# Reading an antibody interface on FliT

An arginine stands amid the charged, helical site on the flagellar protein FliT from Thermotogales, met by an aspartate and two aromatic rings of the starting antibody Fv.

Target: MLNFKRKLSKVLDLTKELYEILNHMLDSDLTDEEHLKRFDEVLTLRGKILKELKDSKNVPRNLDNMRIEIENYERRIVERLRLMKEKMLKELETNSQTLEILKKYSKVFRVSDDRLKTKFDKEA

Starting Fv: VH: EVQLVESGGGLVQPGGSLRLSCAASGYTIDDGIMNWVRQAPGKGLEWVGMIDHNFGRIRYNQKFKDRFTISVDKSKNTLYLQMNSLRAEDTAVYYCARNRGNAYFSGLGYWGQGTLVTVSS VL: DIQMTQSPSSLSASVGDRVTITCRASKTISSFLAWYQQKPGKAPKLLIYSASKLESGVPSRFSGSGSGTDFTLTISSLQPEDFATYYCQQNSYTTVTFGQGTKVEIK

Here is the predicted structure of the unmutated complex.
């Protein structure tokens, strides 16, 4: 009973954190590797606790409000993940265009770069 | 009701060591994110470091990484800050604080009253 | 590291005035910003978290706004008990950084 309620409350807290991380990454110009790492860690821990709750035999009835709140956050997370996917695809398209421009200009300097690299590699 | 009580402050000579304690009640200290924050007299707040119990992760302000160590004693529900090689500029009130909602990217929702450390000859 | 700059460093205002304090981050912190009130001899108290969310028990005259790099704390009608120093704080990365503080004096 007490252990089940404590675990469910932790799932709610972790679910809220996932939502906040997604909102941060949607508001940023660039996706931050540290926020992605934290998102993955929180998602993994949440999944572990949910599995433990699923294996429990005695489910208290007075926790329905907390379950509903978790489900509401889960729906919002799914919506935010869809928006994040769209943002990341747009960023990849923009970066590909920038890379093509840089490739065009780097051809102007390719002979100089190759000679410098070969010289440094031999002296290193 | 979450309560945090710091202790172990006092007068210490430069080069000395001191261990601060933060006793928690109203929650289990190994279930969340705990911080140390200091404030020199008349100055602003400065983050010292944190422990995230969910992932066994400790992070420090780089300024203190080589001299200060954060640890926990689960049996006493107590957070510690071990301070070594103390200097005059380490004179401050030291607070322990817990993140709101156990979330990594949230504010510090619970604070102790602080303990004064004075480093002087 | 992310630097947090508050403006102004201090201000004087009368009871009933609208007070605005700003905080600027050196890079985007999205909405991972908190505001604290600290009275002399006391620990800081959390007012606002996630840039705009009011902590439980905090009067509704306090509000926060902003995202990205520019954030504002507003006190809509200053009260005598609001005399304090206010700090912003970010923790959108692996470290925590506070602004230098804004002292609000009543006069």
């Amino acid at each position: 009973m007490l252990n089940f309620k404590r675990k469910l409350s932790k799932v709610l807290d972790l679910t809220k954190e996932l939502y906040e991380i997604l909102n941060h990454m949607l508001d940023s110009d660039l996706t931050d590797e540290e926020h992605l790492k934290r998102f993955d860690e929180v998602l993994t821990l949440r999944g572990k606790i949910l599995k433990e709750l699923k294996d429990s035999k005695n489910v208290p009835r007075n926790l329905d409000n907390m379950r509903i709140e978790i489900e509401n956050y889960e729906r919002r997370i799914v919506e935010r993940l869809r928006l994040m996917k769209e943002k990341m695809l747009k960023e990849l398209e923009t970066n590909s265009q920038t890379l093509e421009i840089l490739k065009k200009y780097s051809k102007v300097f390719r002979v100089s770069d190759d000679r410098l690299k070969t010289k440094f590699d031999k002296e290193a | 009701e979450v309560q945090l009580v710091e202790s172990g402050g006092g007068l210490v000579q430069p080069g000395g060591s001191l261990r601060l304690s933060c006793a928690a009640s109203g929650y289990t200290i190994d279930d969340g994110i705990m911080n140390w924050v200091r404030q020199a007299p008349g100055k602003g707040l400065e983050w010292v470091g944190m422990i995230d119990h969910n992932f066994g992760r400790i992070r420090y302000n780089q300024k203190f990484k080589d001299r200060f160590t954060i640890s926990v004693d689960k049996s006493k529900n107590t957070l510690y800050l071990q301070m070594n090689s103390l200097r005059a500029e380490d004179t401050a009130v030291y607070y322990c604080a817990r993140n709101r909602g156990n979330a990594y990217f949230s504010g510090l929702g619970y604070w102790g009253q602080g303990t004064l450390v004075t480093v002087s000859s | 590291d992310i630097q947090m700059t508050q403006s102004p460093s201090s201000l004087s205002a009368s009871v009933g005035d609208r007070v605005t304090i700003t905080c600027r981050a050196s890079k985007t912190i999205s909405s991972f910003l908190a505001w604290y009130q600290q009275k002399p001899g006391k620990a800081p108290k959390l007012l606002i978290y996630s840039a705009s969310k009011l902590e439980s028990g905090v009067p509704s005259r306090f509000s926060g706004s902003g995202s990205g790099t520019d954030f504002t704390l507003t006190i809509s009608s200053l009260q005598p008990e609001d005399f304090a120093t206010y700090y912003c704080q970010q923790n959108s990365y692996t470290t925590v950084t506070f602004g230098q503080g804004t002292k609000v004096e009543i006069k």

All structures and outcomes here are computed predictions, not measurements. Numbering is sequential along each chain. Antibody residues are marked heavy-chain or light-chain; all others are FliT's. Each variant is built on the best design so far, called the reference, and replaces it only by improving on it.

## Around Lys10, His24 and Arg38

Q: Heavy-chain Asn54 hydrogen-bonds to Lys10 and touches Leu45; light-chain Tyr93 touches His35. True or false: editing asparagine 54 to glycine and tyrosine 93 to aspartate changes binding very little.

A: False; predicted binding deteriorates. No reliable pose emerges to explain why.

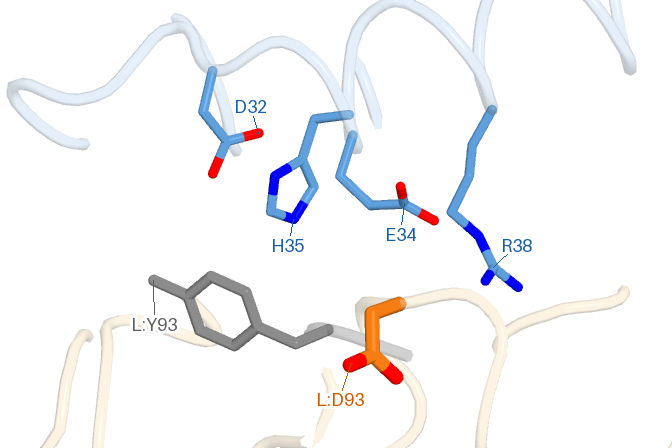
Light-chain tyrosine 93 to aspartate, old side chain gray and new orange, with FliT's Glu34, His35 and Arg38 in blue. Here and below, any dashes link polar atoms that lie close in one sampled model; the description keeps to bonds found in a majority of the models.

Q: Heavy-chain Asp31 forms salt bridges with Arg6 and Lys10, and heavy-chain Asp52 with Arg38. Explain whether editing aspartate 31 to tyrosine and aspartate 52 to threonine gains or loses affinity.

A: Predicted affinity drops sharply. The pose is uncertain, but removing two acids facing basic residues is a plausible cause.

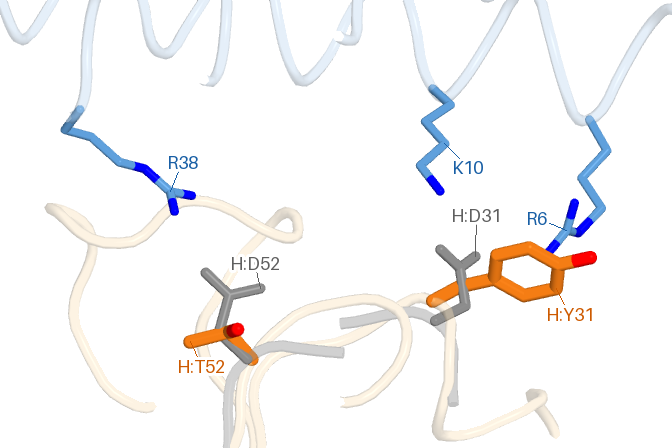
Heavy-chain aspartate 31 to tyrosine and aspartate 52 to threonine, overlaid on the reference pose near Arg6, Lys10 and Arg38.

Q: Light-chain Thr28 grazes Ser28; light-chain Phe32 touches Glu20 and His24. Should I worry about editing threonine 28 to leucine and phenylalanine 32 to histidine?

A: No, modelled binding seems unchanged. The leucine rests against Ser28 and the histidine keeps only His24, perhaps an even trade.

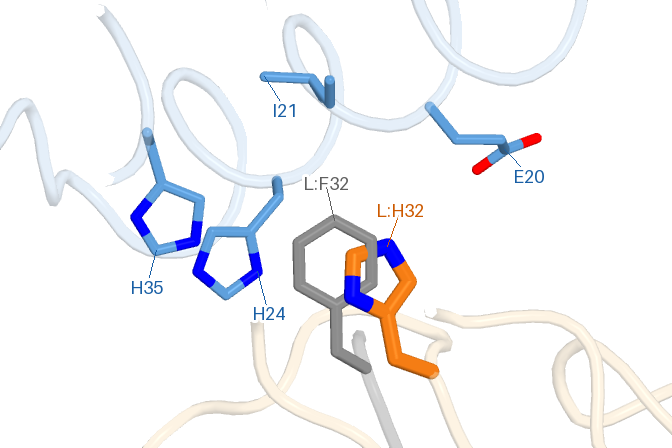
Light-chain phenylalanine 32 to histidine, near Glu20 and His24.

Q: Heavy-chain Arg57 pairs with Glu41 near the like-charged Lys37 and Arg38; heavy-chain Phe105 touches Ile21. Does editing arginine 57 to leucine and phenylalanine 105 to isoleucine tighten or loosen binding?

A: Neither; predicted affinity roughly matches the reference. The leucine grazes Glu41, while the isoleucine meets Glu17, Glu20 and Arg38. The pose shifts, and heavy-chain Asp52 trades Arg38 for Lys10. Reduced repulsion may offset lost salt bridges.

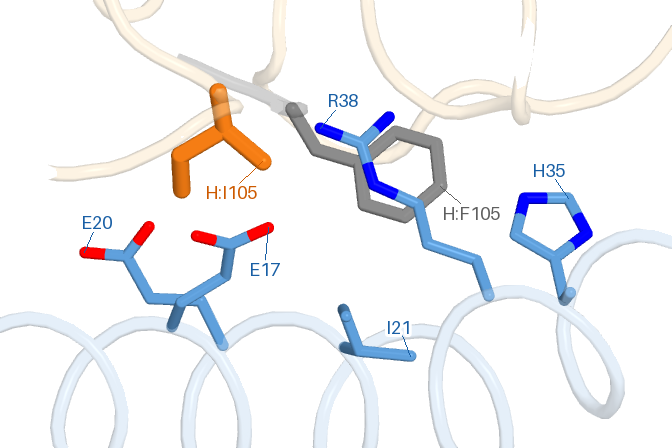
Heavy-chain phenylalanine 105 to isoleucine, near Glu17, Glu20 and Arg38.

Q: Heavy-chain Phe55 covers Arg38, Glu41, Val42 and Leu45, heavy-chain Tyr104 touches Arg38, and light-chain Phe32 meets Glu20 and His24. True or false: editing both phenylalanines to tyrosine and tyrosine 104 to glutamine matters little.

A: False; computed binding weakens. Without a dependable pose, the cause stays open.

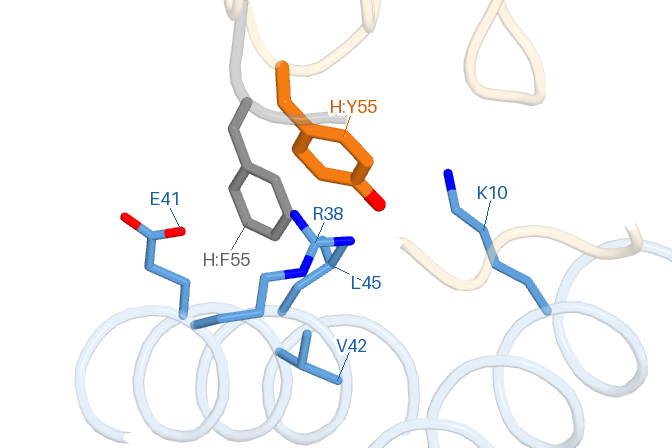
Heavy-chain phenylalanine 55 to tyrosine, overlaid on the reference pose near Val42 and Leu45.

## Around Asp13 and Glu17

Q: Heavy-chain Asn102 grazes Asp13 and Glu17; light-chain Phe32 touches Glu20 and His24. Explain how editing asparagine 102 to tyrosine and phenylalanine 32 to tryptophan affects affinity.

A: The variant gains predicted affinity and becomes the reference. The tyrosine lies against Lys10 and Asp13, with a backbone hydrogen bond to Asp13; the tryptophan spans His24 and His35. Either larger side chain may help by covering more surface.

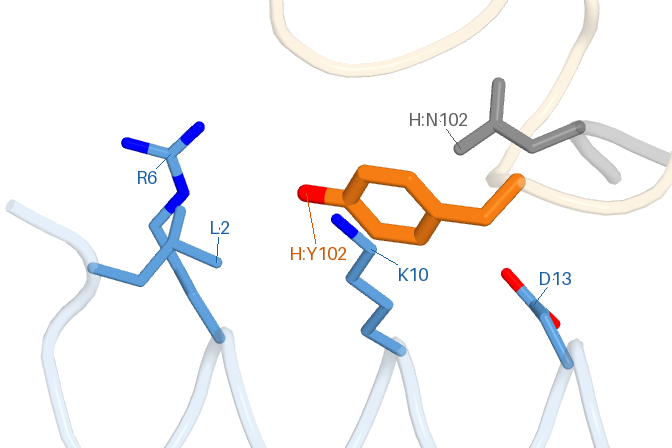
Heavy-chain asparagine 102 to tyrosine, near Lys10 and Asp13.

Q: Heavy-chain Tyr102 holds Lys10 and Asp13; light-chain Tyr93 now touches Arg38. Could editing tyrosine 102 to arginine and tyrosine 93 to tryptophan wreck binding?

A: Yes, binding is predicted to worsen greatly, with no trustworthy pose. Lys10 might repel the arginine, or the tryptophan might not fit.

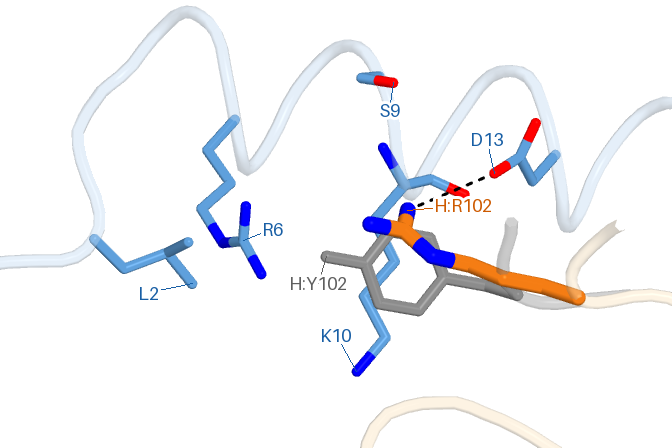
Heavy-chain tyrosine 102 to arginine, near Arg6, Lys10 and Asp13.

Q: Heavy-chain Leu108 makes no lasting contact; light-chain Ser30 hydrogen-bonds to His24. Is binding tighter or looser after editing leucine 108 to phenylalanine and serine 30 to tyrosine?

A: Looser, by prediction. The tyrosine touches His24 and Asp27 without that hydrogen bond, a possible cost. The phenylalanine stays off the target.

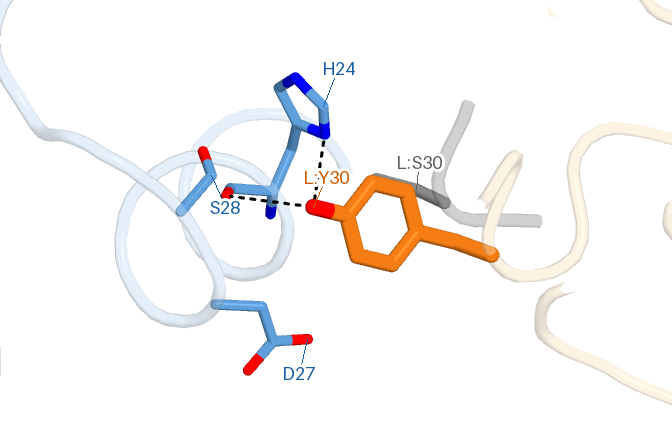
Light-chain serine 30 to tyrosine, near His24 and Asp27.

Q: On the heavy chain, Phe55 covers FliT's Arg38, Glu41, Val42 and Leu45; heavy-chain Tyr104 touches Glu17 and Arg38; heavy-chain Ser106 has no stable partner. True or false: editing phenylalanine 55 to valine, tyrosine 104 to serine and serine 106 to tyrosine changes little.

A: False; predicted binding improves, and all three edits carry forward. The valine keeps Glu41 and Leu45, the serine hydrogen-bonds to Glu17, and the tyrosine reaches Asp13. Hydroxyl groups plausibly suit this acidic patch, though no edit is isolated.

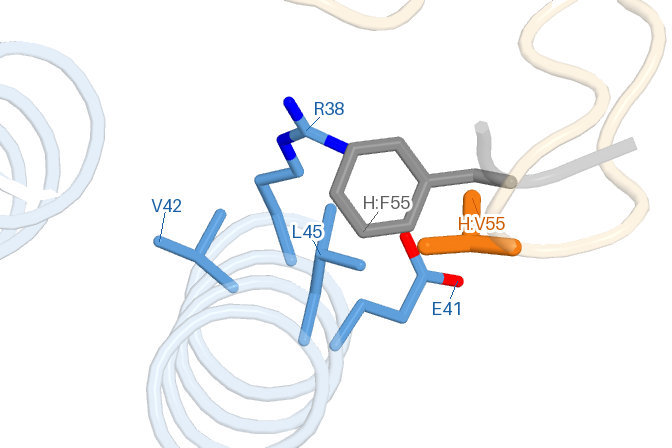
Heavy-chain phenylalanine 55 to valine, near Glu41 and Leu45.

## From Glu34 to Leu45

Q: Heavy-chain Arg59 forms a salt bridge with Glu34; heavy-chain Gly101 brushes Asp13. Explain whether editing arginine 59 to tyrosine and glycine 101 to proline gains or loses affinity.

A: It loses much of its predicted affinity. The tyrosine only skims Glu41, and the proline makes no steady contact. The missing salt bridge or a stiffened loop could be responsible.

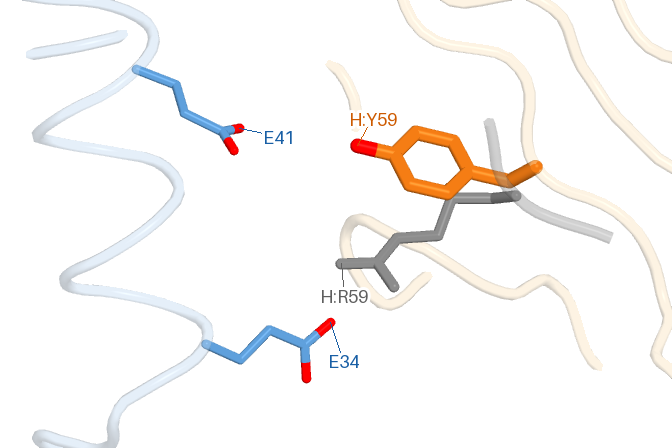
Heavy-chain arginine 59 to tyrosine, near Glu34 and Glu41.

Q: Heavy-chain Thr28 has no regular partner; heavy-chain Asn54 now touches only Leu45. Should I worry about editing threonine 28 to aspartate and asparagine 54 to serine?

A: No, binding is expected to strengthen, and this becomes the reference. The serine keeps Leu45 and the aspartate remains unpaired, so contacts do not explain the gain.

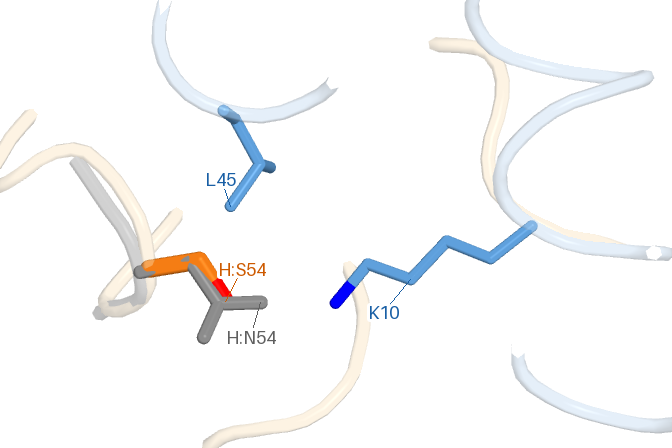
Heavy-chain asparagine 54 to serine, near Lys10 and Leu45.

Q: Heavy-chain Asp52 pairs with Arg38, heavy-chain Ala103 grazes Asp13 and Glu17, and light-chain Val96 lacks steady contact. Does editing aspartate 52 to glutamate, alanine 103 to serine and valine 96 to phenylalanine tighten or loosen binding?

A: Modelled binding is far looser. The serine hydrogen-bonds to Glu17 and the phenylalanine finds no partner, while the glutamate loses Arg38 and merely brushes Leu45. That salt bridge may need the shorter acid.

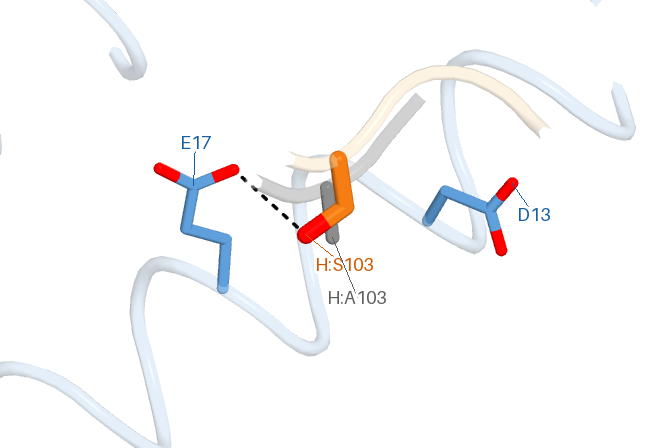
Heavy-chain alanine 103 to serine, near Asp13 and Glu17.

## Around Glu17 and Glu20

Q: Heavy-chain Phe105 now lies against Glu17 and Glu20; light-chain Tyr93 touches Arg38 and hydrogen-bonds to Glu41. True or false: editing phenylalanine 105 to isoleucine and tyrosine 93 to threonine makes little difference.

A: False; predicted binding deteriorates severely. The isoleucine keeps only Glu17; the threonine touches Ile21 and Arg38 but loses Glu41. Both replacements may lack the reach of the rings.

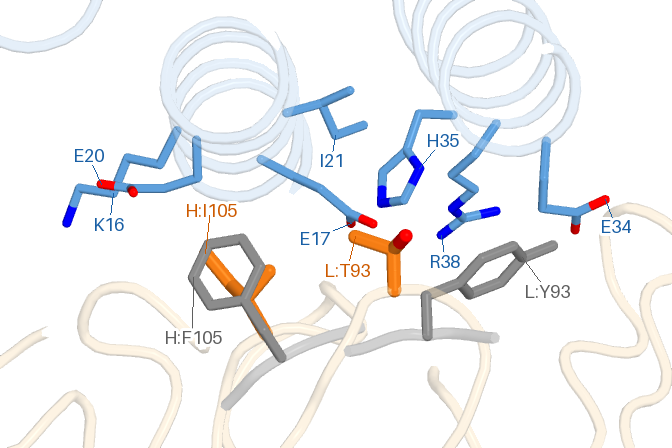
Light-chain tyrosine 93 to threonine and heavy-chain phenylalanine 105 to isoleucine, near Glu17, Ile21 and Arg38.

Q: Heavy-chain Ser104 hydrogen-bonds to Glu17, and light-chain Ser30 to His24. Explain whether editing both serines to tyrosine gains or loses affinity.

A: It loses predicted affinity. Heavy-chain Tyr104 rests on Arg38, and light-chain Tyr30 on His24 and Ser28. This packing apparently fails to repay the serines' hydrogen bonds.

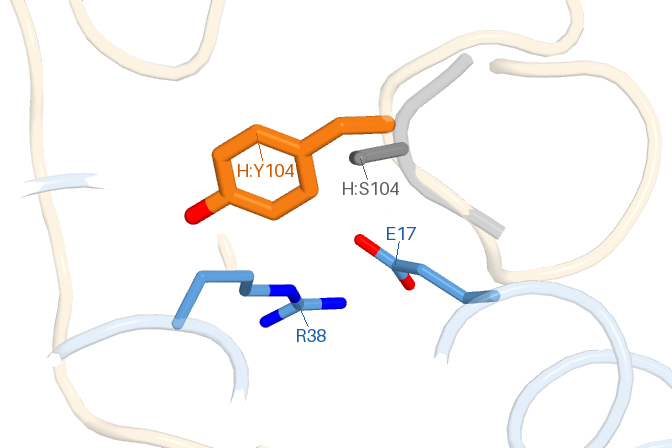
Heavy-chain serine 104 to tyrosine, near Glu17 and Arg38.

Q: Heavy-chain Arg57 pairs with Glu41 near Lys37; heavy-chain Phe105 touches Glu17 and Glu20. Should I worry about editing both to isoleucine?

A: Yes, predicted binding falls steeply. The isoleucines still touch those glutamates, but the arginine's salt bridge disappears, heavy-chain Asp31 loses Lys10, and heavy-chain Asp52 switches from Arg38 to Lys10. Disrupted charge pairing may be the cost.

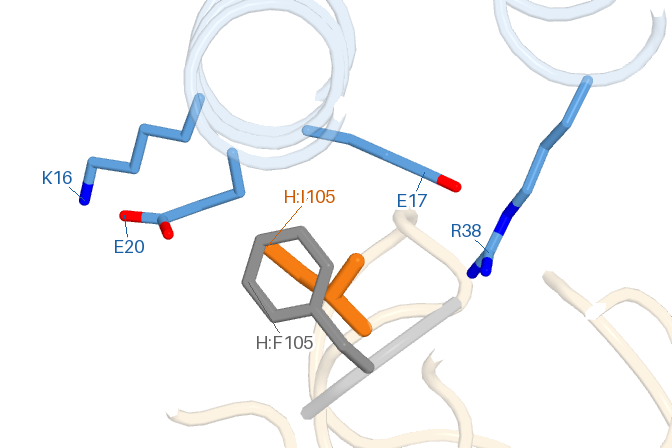
Heavy-chain phenylalanine 105 to isoleucine, near Glu17 and Glu20.

Q: Heavy-chain Ala103 grazes Asp13 and Glu17, heavy-chain Phe105 touches Glu17 and Glu20, and light-chain Val96 has no stable partner. Is binding tighter or looser after editing alanine 103 to serine, phenylalanine 105 to isoleucine and valine 96 to phenylalanine?

A: Much looser, as computed. The serine touches Asp13 and hydrogen-bonds to Glu17, the isoleucine keeps Glu17, and the new phenylalanine brushes Arg38. The pose shifts and the same two aspartates lose their partners, probably outweighing the added bond.

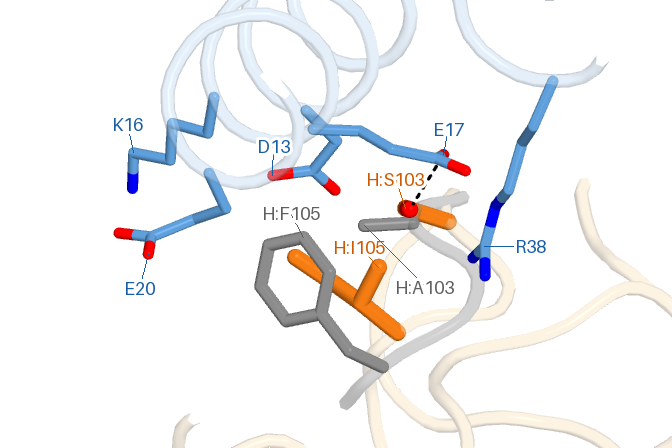
Heavy-chain phenylalanine 105 to isoleucine and alanine 103 to serine, near Asp13, Glu17 and Arg38.

Q: Start from those same reference contacts. True or false: editing only heavy-chain alanine 103 to serine and phenylalanine 105 to isoleucine changes little.

A: False; predicted binding is again far weaker. The serine engages Asp13 and Glu17 and the isoleucine keeps both glutamates, yet the pose shifts and the same salt bridges break. The loss therefore does not require the light-chain edit.

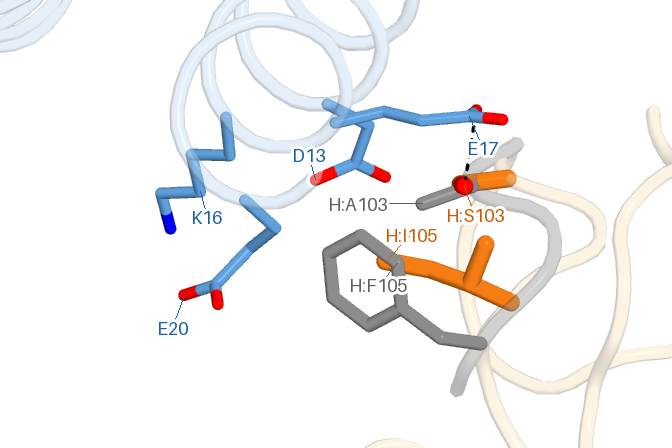
Heavy-chain phenylalanine 105 to isoleucine and alanine 103 to serine, near Asp13, Glu17 and Glu20.

## The whole interface

The best design carries heavy-chain Asp28, Ser54, Val55, Tyr102, Ser104 and Tyr106, plus light-chain Trp32. Its interface is confidently modelled, and it is predicted to bind far better than the start.

Final Fv: VH: EVQLVESGGGLVQPGGSLRLSCAASGYDIDDGIMNWVRQAPGKGLEWVGMIDHSVGRIRYNQKFKDRFTISVDKSKNTLYLQMNSLRAEDTAVYYCARNRGYASFYGLGYWGQGTLVTVSS VL: DIQMTQSPSSLSASVGDRVTITCRASKTISSWLAWYQQKPGKAPKLLIYSASKLESGVPSRFSGSGSGTDFTLTISSLQPEDFATYYCQQNSYTTVTFGQGTKVEIK

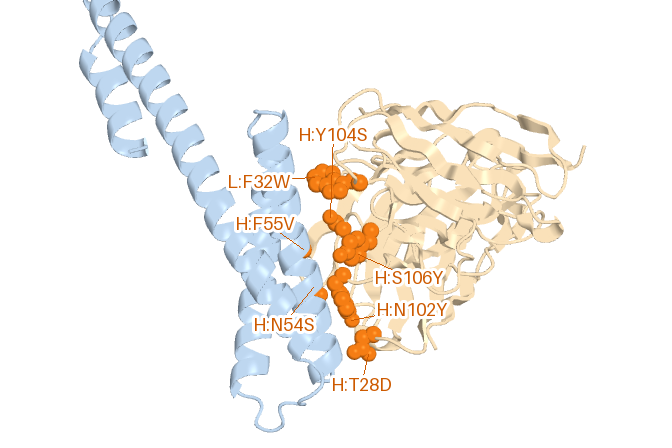
The final complex, with FliT pale blue, the antibody pale orange and changed side chains as orange spheres.

The predictions favor matched charges: heavy-chain Asp31 and Asp52 facing FliT's Lys10 and Arg38, and heavy-chain Arg57 and Arg59 facing its Glu41 and Glu34. Along FliT's Asp13, Glu17 and Glu20, they favor heavy-chain tyrosines at 102 and 106, a hydrogen-bonding serine at 104 and phenylalanine at 105. Small side chains at heavy-chain 54 and 55 suffice beside Leu45. Light-chain Ser30 and Trp32 suit the histidine patch, while light-chain Tyr93 spans FliT's Arg38 and Glu41.

They disfavor variants that replace heavy-chain Asp52 or light-chain Tyr93, or put tyrosine at light-chain 30. Isoleucine at heavy-chain 105 is tolerated in one early variant but accompanies large losses in every later one that carries it. Because the edits always come in groups, each preference for a single position remains an inference.